Mutations in a helical minibinder directed at MsrA

The target was peptide methionine sulfoxide reductase MsrA from Alphaproteobacteria, an enzyme that repairs oxidized methionine. Its site combined helices rich in aromatic residues with largely polar loops.

Target sequence: MERAIFAGGCFWCTEAYFLRLDGVNSVSPGYIGGNIENPTYEMICTGNTGHVEAIEINFDSKKISYMNLLEVFFDTHDPTQVDGQGNDIGSQYMSVIFYTNEKQKKQAASYIEKIFNSFKDPIVTKIYSEKPFYMAEDYHKNYFNNNMSQPYCKIIIEPKYKKFINKYELLLKK

Starting 65-residue binder: SEEIKRIRTRLSMLLYEMHKYEMFQENEKDKKKYSEEEIQEMEDLMEKREDEYIELEAKLDELEQ

Here is the predicted structure of the unmutated complex.
């Protein structure tokens, strides 16, 4: 098992996509990158903690590559937005990759170099070494699938999720 | 444009309110502070905010073509 850590906006959205990928054994929502220990969701929502909403992925590298995870990551959020993600405004929604080893660092940098010309604006995704990852409150786990009637899930996540399922059919769990 | 900026600001505020509402719904202690009638009023307000978000997002798409 290898670990990957991505931040690409609201972690409810990001979690929903990666949970569906074949070779992904687990996805955990959490907070990372700031100096406050054991932050709460309420604290994160202020935008003043330095943490970003992120997911930690445990994946089987024999079934899915880190490069495949990068492809999904960059295709499922806007890596050029500096102040948040879509209409979610705040530093907690910024685009960040936290590498767990030097191979991941090189692969992330190489992938950005490969794709930067496909965007009108510069890619602003930060690449940092792994920091302490604080697991989000239990009710955040598998949020989309457990809360489909909630406003954010219906309006924001579900339309994007349907597009993702259609596009990545060959990579999905069977 | 100034209209696009106002719509984006409103959309951002609506999403912020949705995050707060979902946090409230997951806090059983906070929910007990309110009557069933007050909770229904919160749900009705959130449905209006959902409709407003959908309407404004469609208007933004039209303006940006």
């Amino acid at each position: 098992m290898e670990r990957a850590i991505f931040a690409g906006g609201c972690f409810w959205c990001t979690e929903a996509y990666f949970l569906r990928l074949d070779g992904v054994n687990s996805v955990s929502p959490g907070y990372i990158g700031g100096n406050i220990e054991n932050p709460t969701y309420e604290m994160i929502c202020t935008g003043n903690t330095g943490h970003v909403e992120a997911i930690e992925i445990n994946f089987d590298s024999k079934k899915i590559s880190y490069m495949n995870l990068l492809e999904v990551f960059f295709d499922t959020h806007d890596p050029t937005q500096v102040d948040g993600q879509g209409n979610d405004i705040g530093s907690q929604y910024m685009s960040v990759i936290f590498y767990t080893n030097e191979k991941q660092k090189k692969q992330a940098a190489s992938y950005i170099e490969k794709i930067f010309n496909s965007f009108k604006d510069p890619i602003v995704t930060k690449i940092y070494s792994e920091k302490p990852f604080y697991m989000a409150e239990d009710y955040h786990k598998n949020y989309f699938n457990n809360n489909m009637s909630q406003p954010y899930c219906k309006i924001i996540i579900e339309p994007k999720y349907k597009k993702f399922i259609n596009k990545y059919e060959l990579l999905l769990k069977k | 444009s100034e209209e696009i900026k106002r719509i984006r600001t409103r959309l951002s505020m609506l999403l912020y309110e949705m995050h707060k509402y979902e946090m409230f719904q997951e806090n059983e202690k906070d929910k007990k502070k309110y009557s069933e009638e007050e909770i229904q009023e919160m749900e009705d307000l959130m449905e209006k905010r959902e409709d407003e978000y959908i309407e404004l997002e469609a208007k933004l798409d039209e303006l940006e073509q």

All structures and binding effects were computed, and none was measured. Each variant was made from the template, the best design up to that point, and its mutations were discarded unless stated otherwise.

(1) Per the model, tyrosine in place of Glu26 and isoleucine in place of Met46 probably left target recognition intact. On binder helix 1, Tyr26 kept the packing against target Tyr139 and added a hydrogen bond to Asn147. On helix 2, Ile46 only grazed target Pro151, where methionine had packed, and binder His19 lost its hydrogen bond to target Tyr93. Gains and losses may have cancelled.

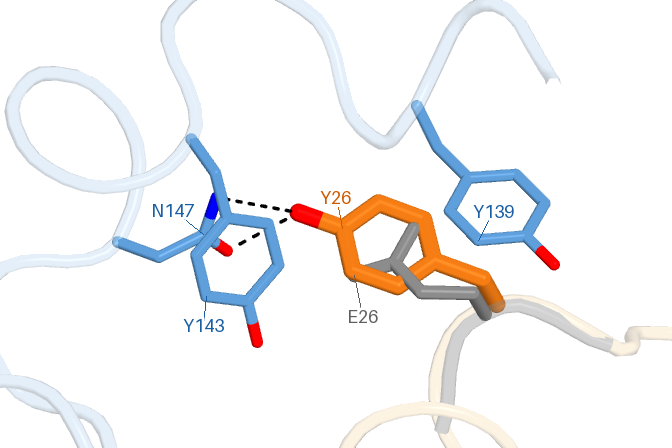
Tyrosine (orange) in place of Glu26 (gray), with target Tyr139, Tyr143 and Asn147 (blue). Each close-up shows one of several predicted models, with close polar atoms joined by dashes; the text follows the consensus of the predictions, so the two can differ.

(2) Aspartate in place of Ser12 and phenylalanine in place of Tyr21 were flagged for a large predicted affinity loss. Ser12 had lain at the edge of target Asn87 and Ile89, and binder Tyr21 against target Pro151. No reliable complex emerged, but a carboxylate near the loop bearing target Asp88 may have been repelled.

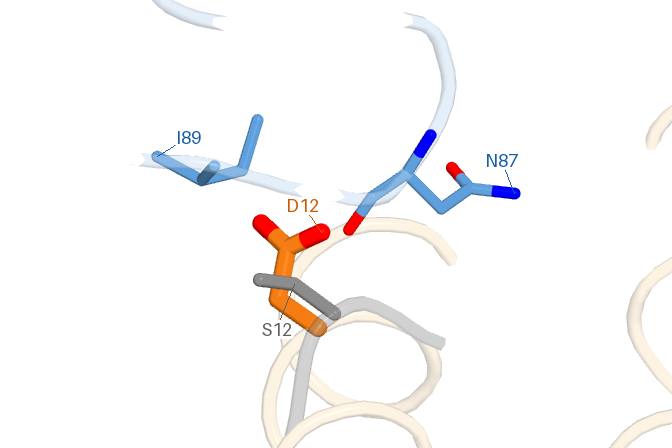
Aspartate in place of Ser12, overlaid on the template pose, with target Asn87 and Ile89.

(3) The binder with arginine in place of His19 and glutamine in place of Asn27 was predicted to be a far stronger hit, and became the template. Arg19 kept histidine's hydrogen bonds to target Tyr41 and Tyr93, added one to Tyr152, and turned the hydrogen bond with Asp88 into a salt bridge. A long cationic side chain plausibly suited this acid surrounded by aromatic rings. Position 27 made no lasting contact before or after, although the mutations were not tested separately.

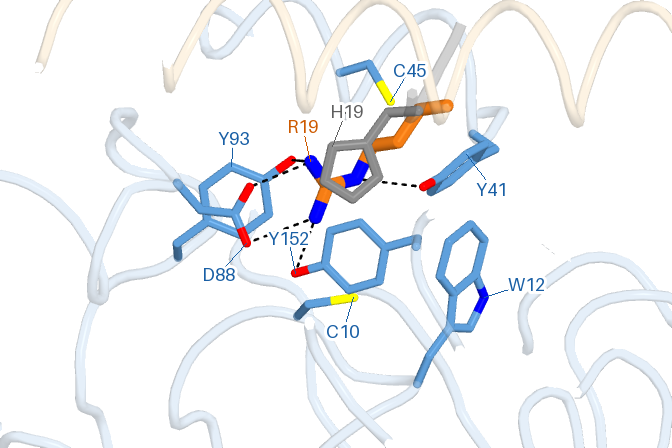
Arginine in place of His19, with target Trp12, Tyr41, Asp88, Tyr93 and Tyr152.

(4) For this binder, valine in place of Met23 and glutamate in place of Lys48 hindered predicted binding. Val23 stayed on target Tyr41 but exchanged Glu42 for Tyr139, while binder Arg19 lost its hydrogen bonds to target Tyr41 and Tyr152. The short, branched valine may have unsettled its neighbour. Position 48 remained outside the interface.

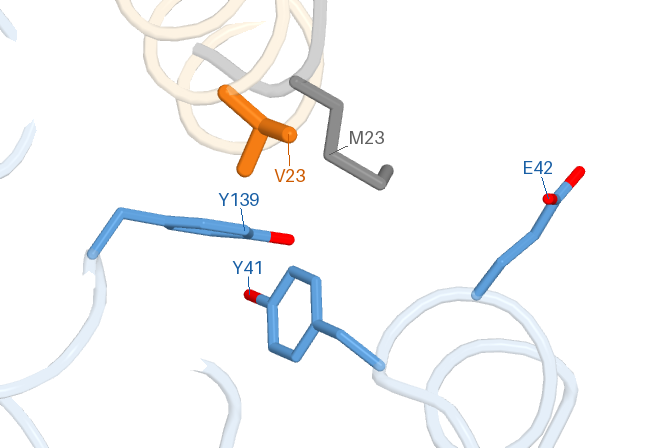
Valine in place of Met23, with target Tyr41, Glu42 and Tyr139.

(5) When glutamine in place of Glu22 and leucine in place of Met46 were introduced, the computed verdict was impaired binding. Gln22 kept the hydrogen bond to target Tyr143 but left Trp12 for Pro151 and the Tyr152 backbone. Leu46 still met target Pro151, yet binder Tyr21 lost that contact, and binder Met18 and Arg19 each lost an interaction with target Tyr152. These losses apparently outweighed new contacts elsewhere.

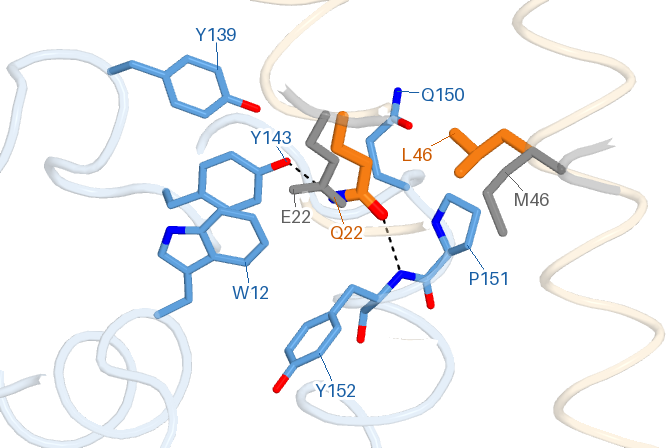
Glutamine in place of Glu22 and leucine in place of Met46, with target Trp12, Tyr143, Pro151 and Tyr152.

(6) Per the model, leucine in place of Tyr16 and glutamine in place of Glu22 probably enhanced recognition, and both entered the template. Here Gln22 retained target Trp12 and the Tyr143 hydrogen bond, trading Gln150 for Tyr139. A neutral amide may have suited this aromatic patch, although variant 5 showed that it did not ensure a gain. Leu16, like the tyrosine, only brushed target Cys45.

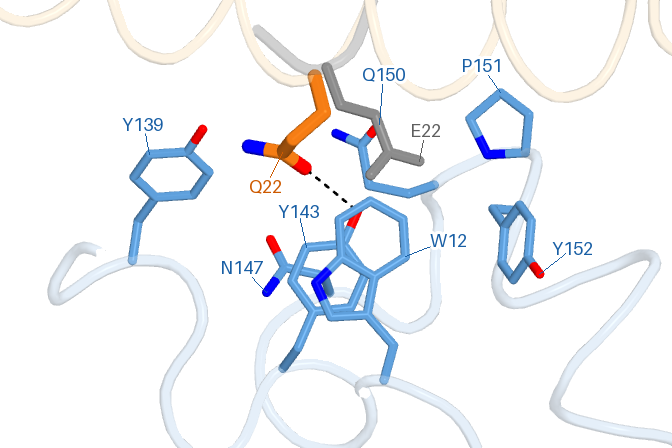
Glutamine in place of Glu22, with target Trp12, Tyr139, Tyr143 and Gln150.

(7) Arginine in place of Leu11 and isoleucine in place of Ser12 drew a flag for a large predicted drop in affinity. The original residues had rested on target Asn87 and Ile89, respectively. The variant could not be placed with confidence, perhaps because the larger side chains crowded this loop.

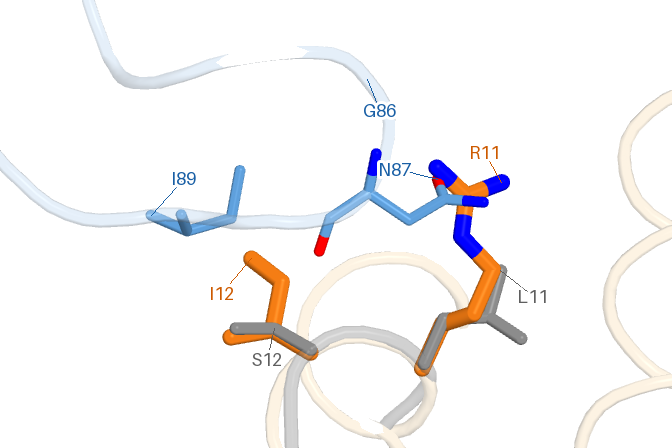
Arginine and isoleucine in place of Leu11 and Ser12, overlaid on the template pose, with target Gly86, Asn87 and Ile89.

(8) The binder with aspartate in place of Gln25 and leucine in place of Met46 was modelled as a far weaker hit than the template. Position 25 still hydrogen-bonded to target Gln150 and position 46 still met Pro151, so direct contacts did not explain the result. Elsewhere, binder Met18, Arg19 and Tyr21 lost packing against target Tyr152, Tyr41 and Pro151, respectively.

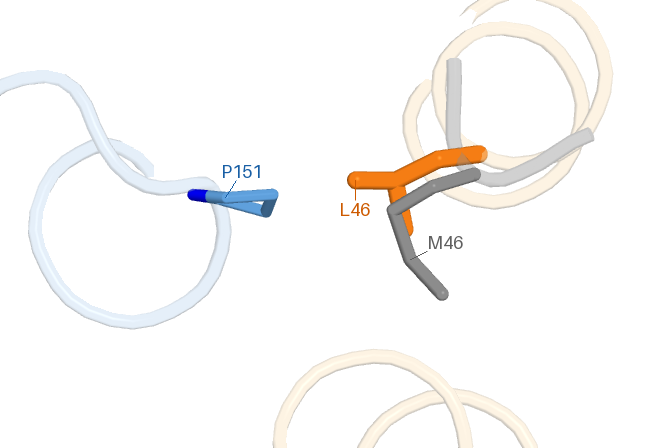
Leucine in place of Met46, with target Pro151.

(9) For this binder, valine in place of Met23 and glutamate in place of Asp30 greatly hindered predicted binding. Valine again gave up target Glu42, this time gaining Trp12 and Tyr139, while position 30 stayed unengaged. The template's salt bridge from binder Arg8 to target Asp83 disappeared, as did Arg19's packing on target Tyr41. A second decline with a different partner mutation implicated the valine.

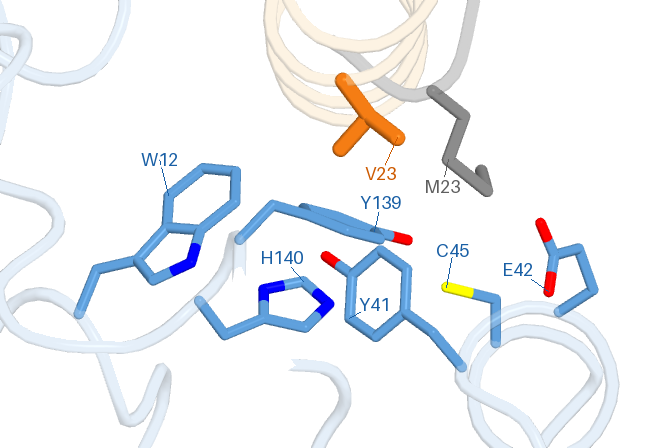
Valine in place of Met23, with target Trp12, Tyr41, Glu42 and Tyr139.

(10) With arginine in place of Glu26 and aspartate in place of Glu57, the predicted verdict for binding was impairment. Arg26 stayed against target Tyr139, and binder Asp57 turned a marginal contact with target Asn87 into a hydrogen bond. The cost may have been indirect, since binder Arg19 and Gln22 lost packing on target Tyr41 and Tyr139, respectively.

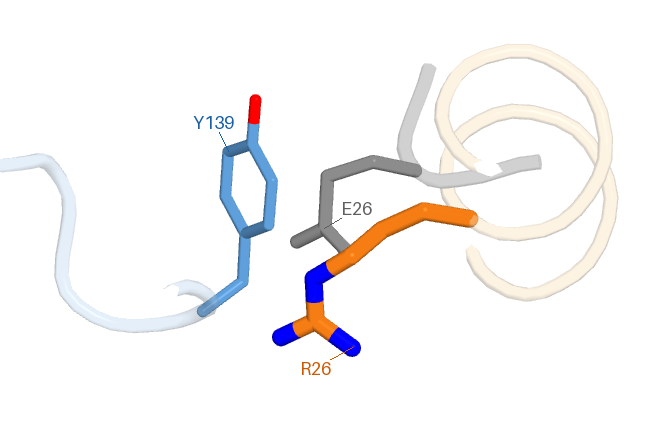
Arginine in place of Glu26, with target Tyr139.

(11) Per the model, arginine in place of Met23 and isoleucine in place of Glu50 probably impaired recognition. Arg23 gave up methionine's packing on target Tyr41 and Glu42 for glancing contacts. Ile50 still lay on target Pro151 and Ile155 but could not pair with Lys154 as glutamate had. Either loss could have contributed.

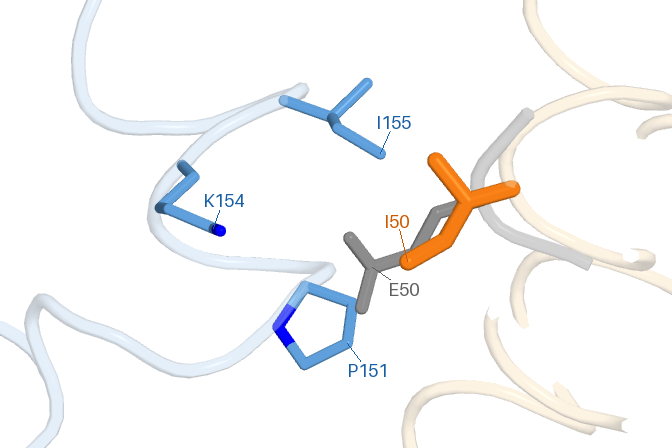
Isoleucine in place of Glu50, with target Pro151, Lys154 and Ile155.

(12) Aspartate in place of Glu26 and methionine in place of Tyr53 were flagged for a steep fall in computed affinity, with no dependable pose. Glu26 had touched target Tyr139, while binder Tyr53 had hydrogen-bonded to target Asn87 and covered Ile155 and Ile156. Methionine, lacking both ring and hydroxyl, probably could not fill that double role.

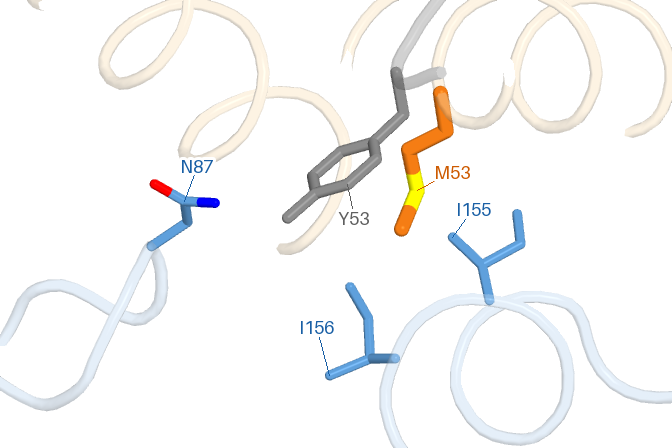
Methionine in place of Tyr53, with target Asn87, Ile155 and Ile156.

(13) The binder with threonine in place of Arg8 and phenylalanine in place of Glu50 was a weaker predicted hit than the template. Thr8 made no stable contact, and Phe50 lay against target Pro151, Lys154 and Ile155. The salt bridges to target Asp83 and Lys154 were both gone, and nonpolar packing apparently did not compensate.

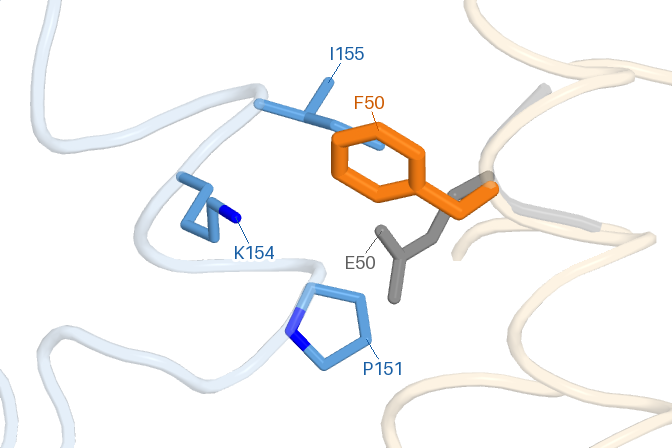
Phenylalanine in place of Glu50, with target Pro151, Lys154 and Ile155.

(14) For this binder, tryptophan in place of Gln22 and isoleucine in place of Met46 severely hindered modelled binding. Trp22 kept target Trp12 and reached Gln150 and Tyr152, but lost Tyr139 and the Tyr143 hydrogen bond. Binder positions 18 and 46 both came away from target Pro151, suggesting that the bulky indole may have displaced the helices.

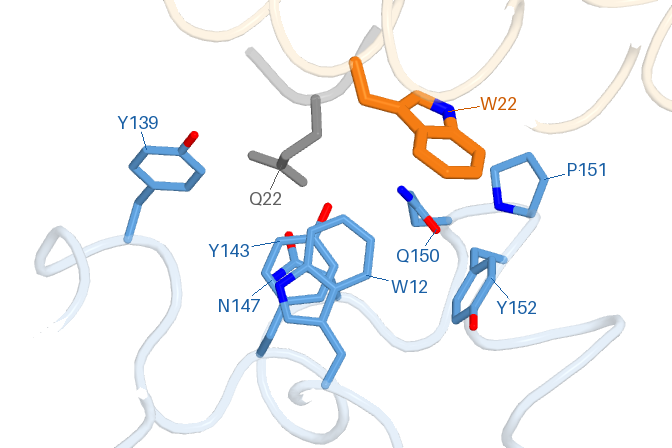
Tryptophan in place of Gln22, with target Trp12, Tyr139, Tyr143 and Tyr152.

(15) When threonine in place of Gln25 and valine in place of Glu26 were introduced, the computed verdict was greatly impaired binding. Thr25 touched target Gln150 without the former hydrogen bond, and Val26 remained on target Tyr139. Binder Arg8 also lost its salt bridge. Adjacent beta-branched residues may have strained helix 1.

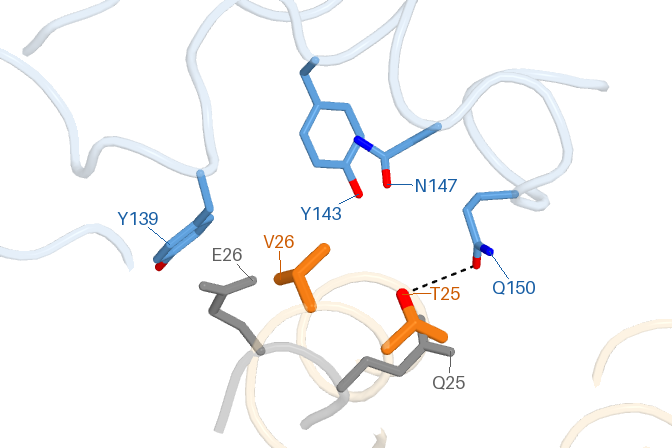
Threonine and valine in place of Gln25 and Glu26, with target Tyr139 and Gln150.

(16) Per the model, phenylalanine in place of both Glu26 and Tyr53 probably impaired recognition severely. Phe26 preserved packing on target Tyr139, and Phe53 on target Ile155 and Ile156, but the hydrogen bond to Asn87 went with the hydroxyl. The hold on that target loop may have loosened, since binder Arg8 also parted from target Asp83.

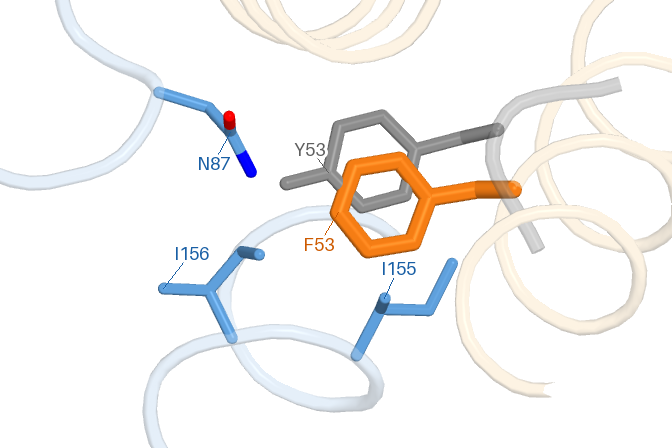
Phenylalanine in place of Tyr53, with target Asn87, Ile155 and Ile156.

(17) Lysine in place of Arg8 and glutamine in place of Met23 were flagged for a large predicted affinity loss, and the bound arrangement was uncertain. Lysine might have reached target Asp83 less well than arginine, and polar glutamine might have packed less well on target Tyr41 than methionine.

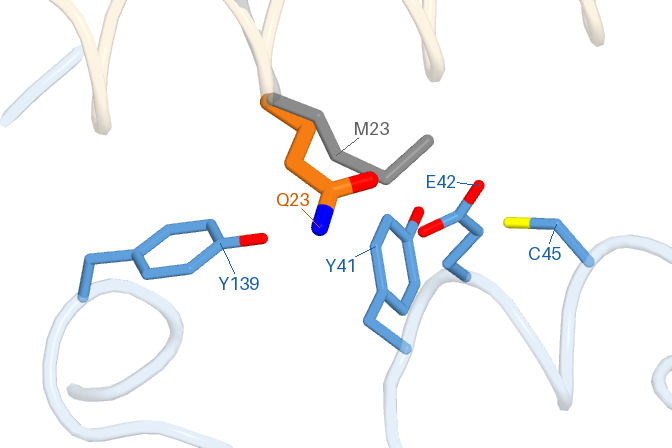
Glutamine in place of Met23, overlaid on the template pose, with target Tyr41 and Glu42.

(18) The binder with leucine in place of Arg8 and phenylalanine in place of Arg19 was predicted to be a far weaker hit, with no credible complex. Neither replacement could form the salt bridges to target Asp83 and Asp88, nor could phenylalanine hydrogen-bond to the target's tyrosines, which likely explained the decline.

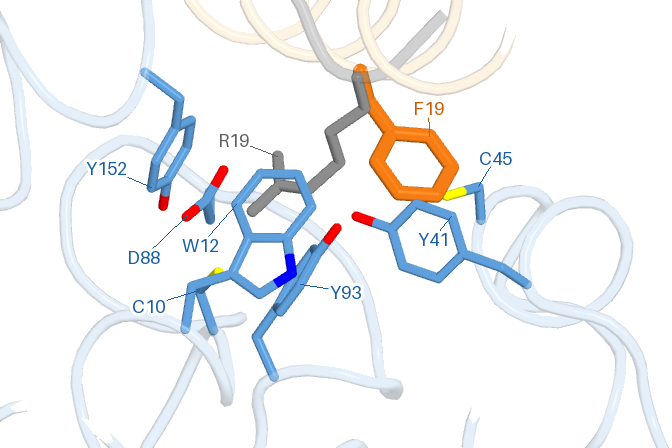
Phenylalanine in place of Arg19, overlaid on the template pose, with target Trp12, Tyr41, Asp88, Tyr93 and Tyr152.

(19) With histidine in place of Glu26 and tryptophan in place of Tyr53, the modelled verdict for binding was severe impairment. His26 stayed on target Tyr139. Binder Trp53 covered target Ile155 and Ile156 but met Asn87 without a hydrogen bond. Binder Arg8 lost target Asp83 and binder Arg19 lost target Trp12, possibly because the larger ring shifted the binder.

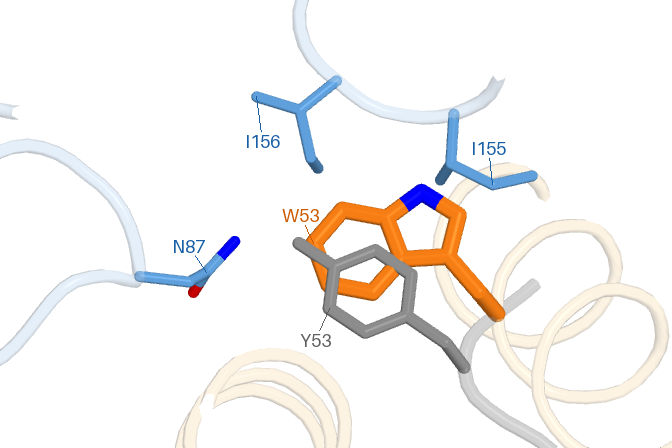
Tryptophan in place of Tyr53, with target Asn87, Ile155 and Ile156.

The best design was variant 6, which carried Leu16, Arg19, Gln22 and Gln27 and was predicted to bind far better than the starting binder.

Final sequence: SEEIKRIRTRLSMLLLEMRKYQMFQEQEKDKKKYSEEEIQEMEDLMEKREDEYIELEAKLDELEQ

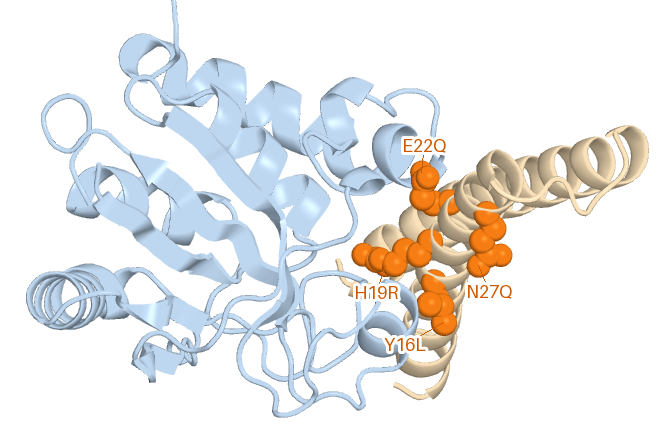
The final complex, with the target pale blue, the binder pale orange and side chains differing from the start as orange spheres.

The predictions favored an interface centred on binder Arg19, paired with target Asp88 among aromatic rings. Along helix 1, they favored nonpolar Leu15 and Met18 against target Tyr152, Met23 on target Tyr41 and Glu42, and the amides of Gln22 (introduced with Leu16) and Gln25 hydrogen-bonded to target Tyr143 and Gln150. Binder Arg8 and Glu50 complemented the charges of target Asp83 and Lys154, while binder Tyr53 supplied a ring for target Ile155 and Ile156 and a hydroxyl for Asn87. The predictions disfavored removing these salt bridges, adding charge or bulk at binder positions 11 and 12, tryptophan at 22, valine or polar residues at 23, shorter side chains at 25, leucine at 46, and each replacement tried for Tyr53. Because mutations came in pairs, these single-position preferences remained inferences.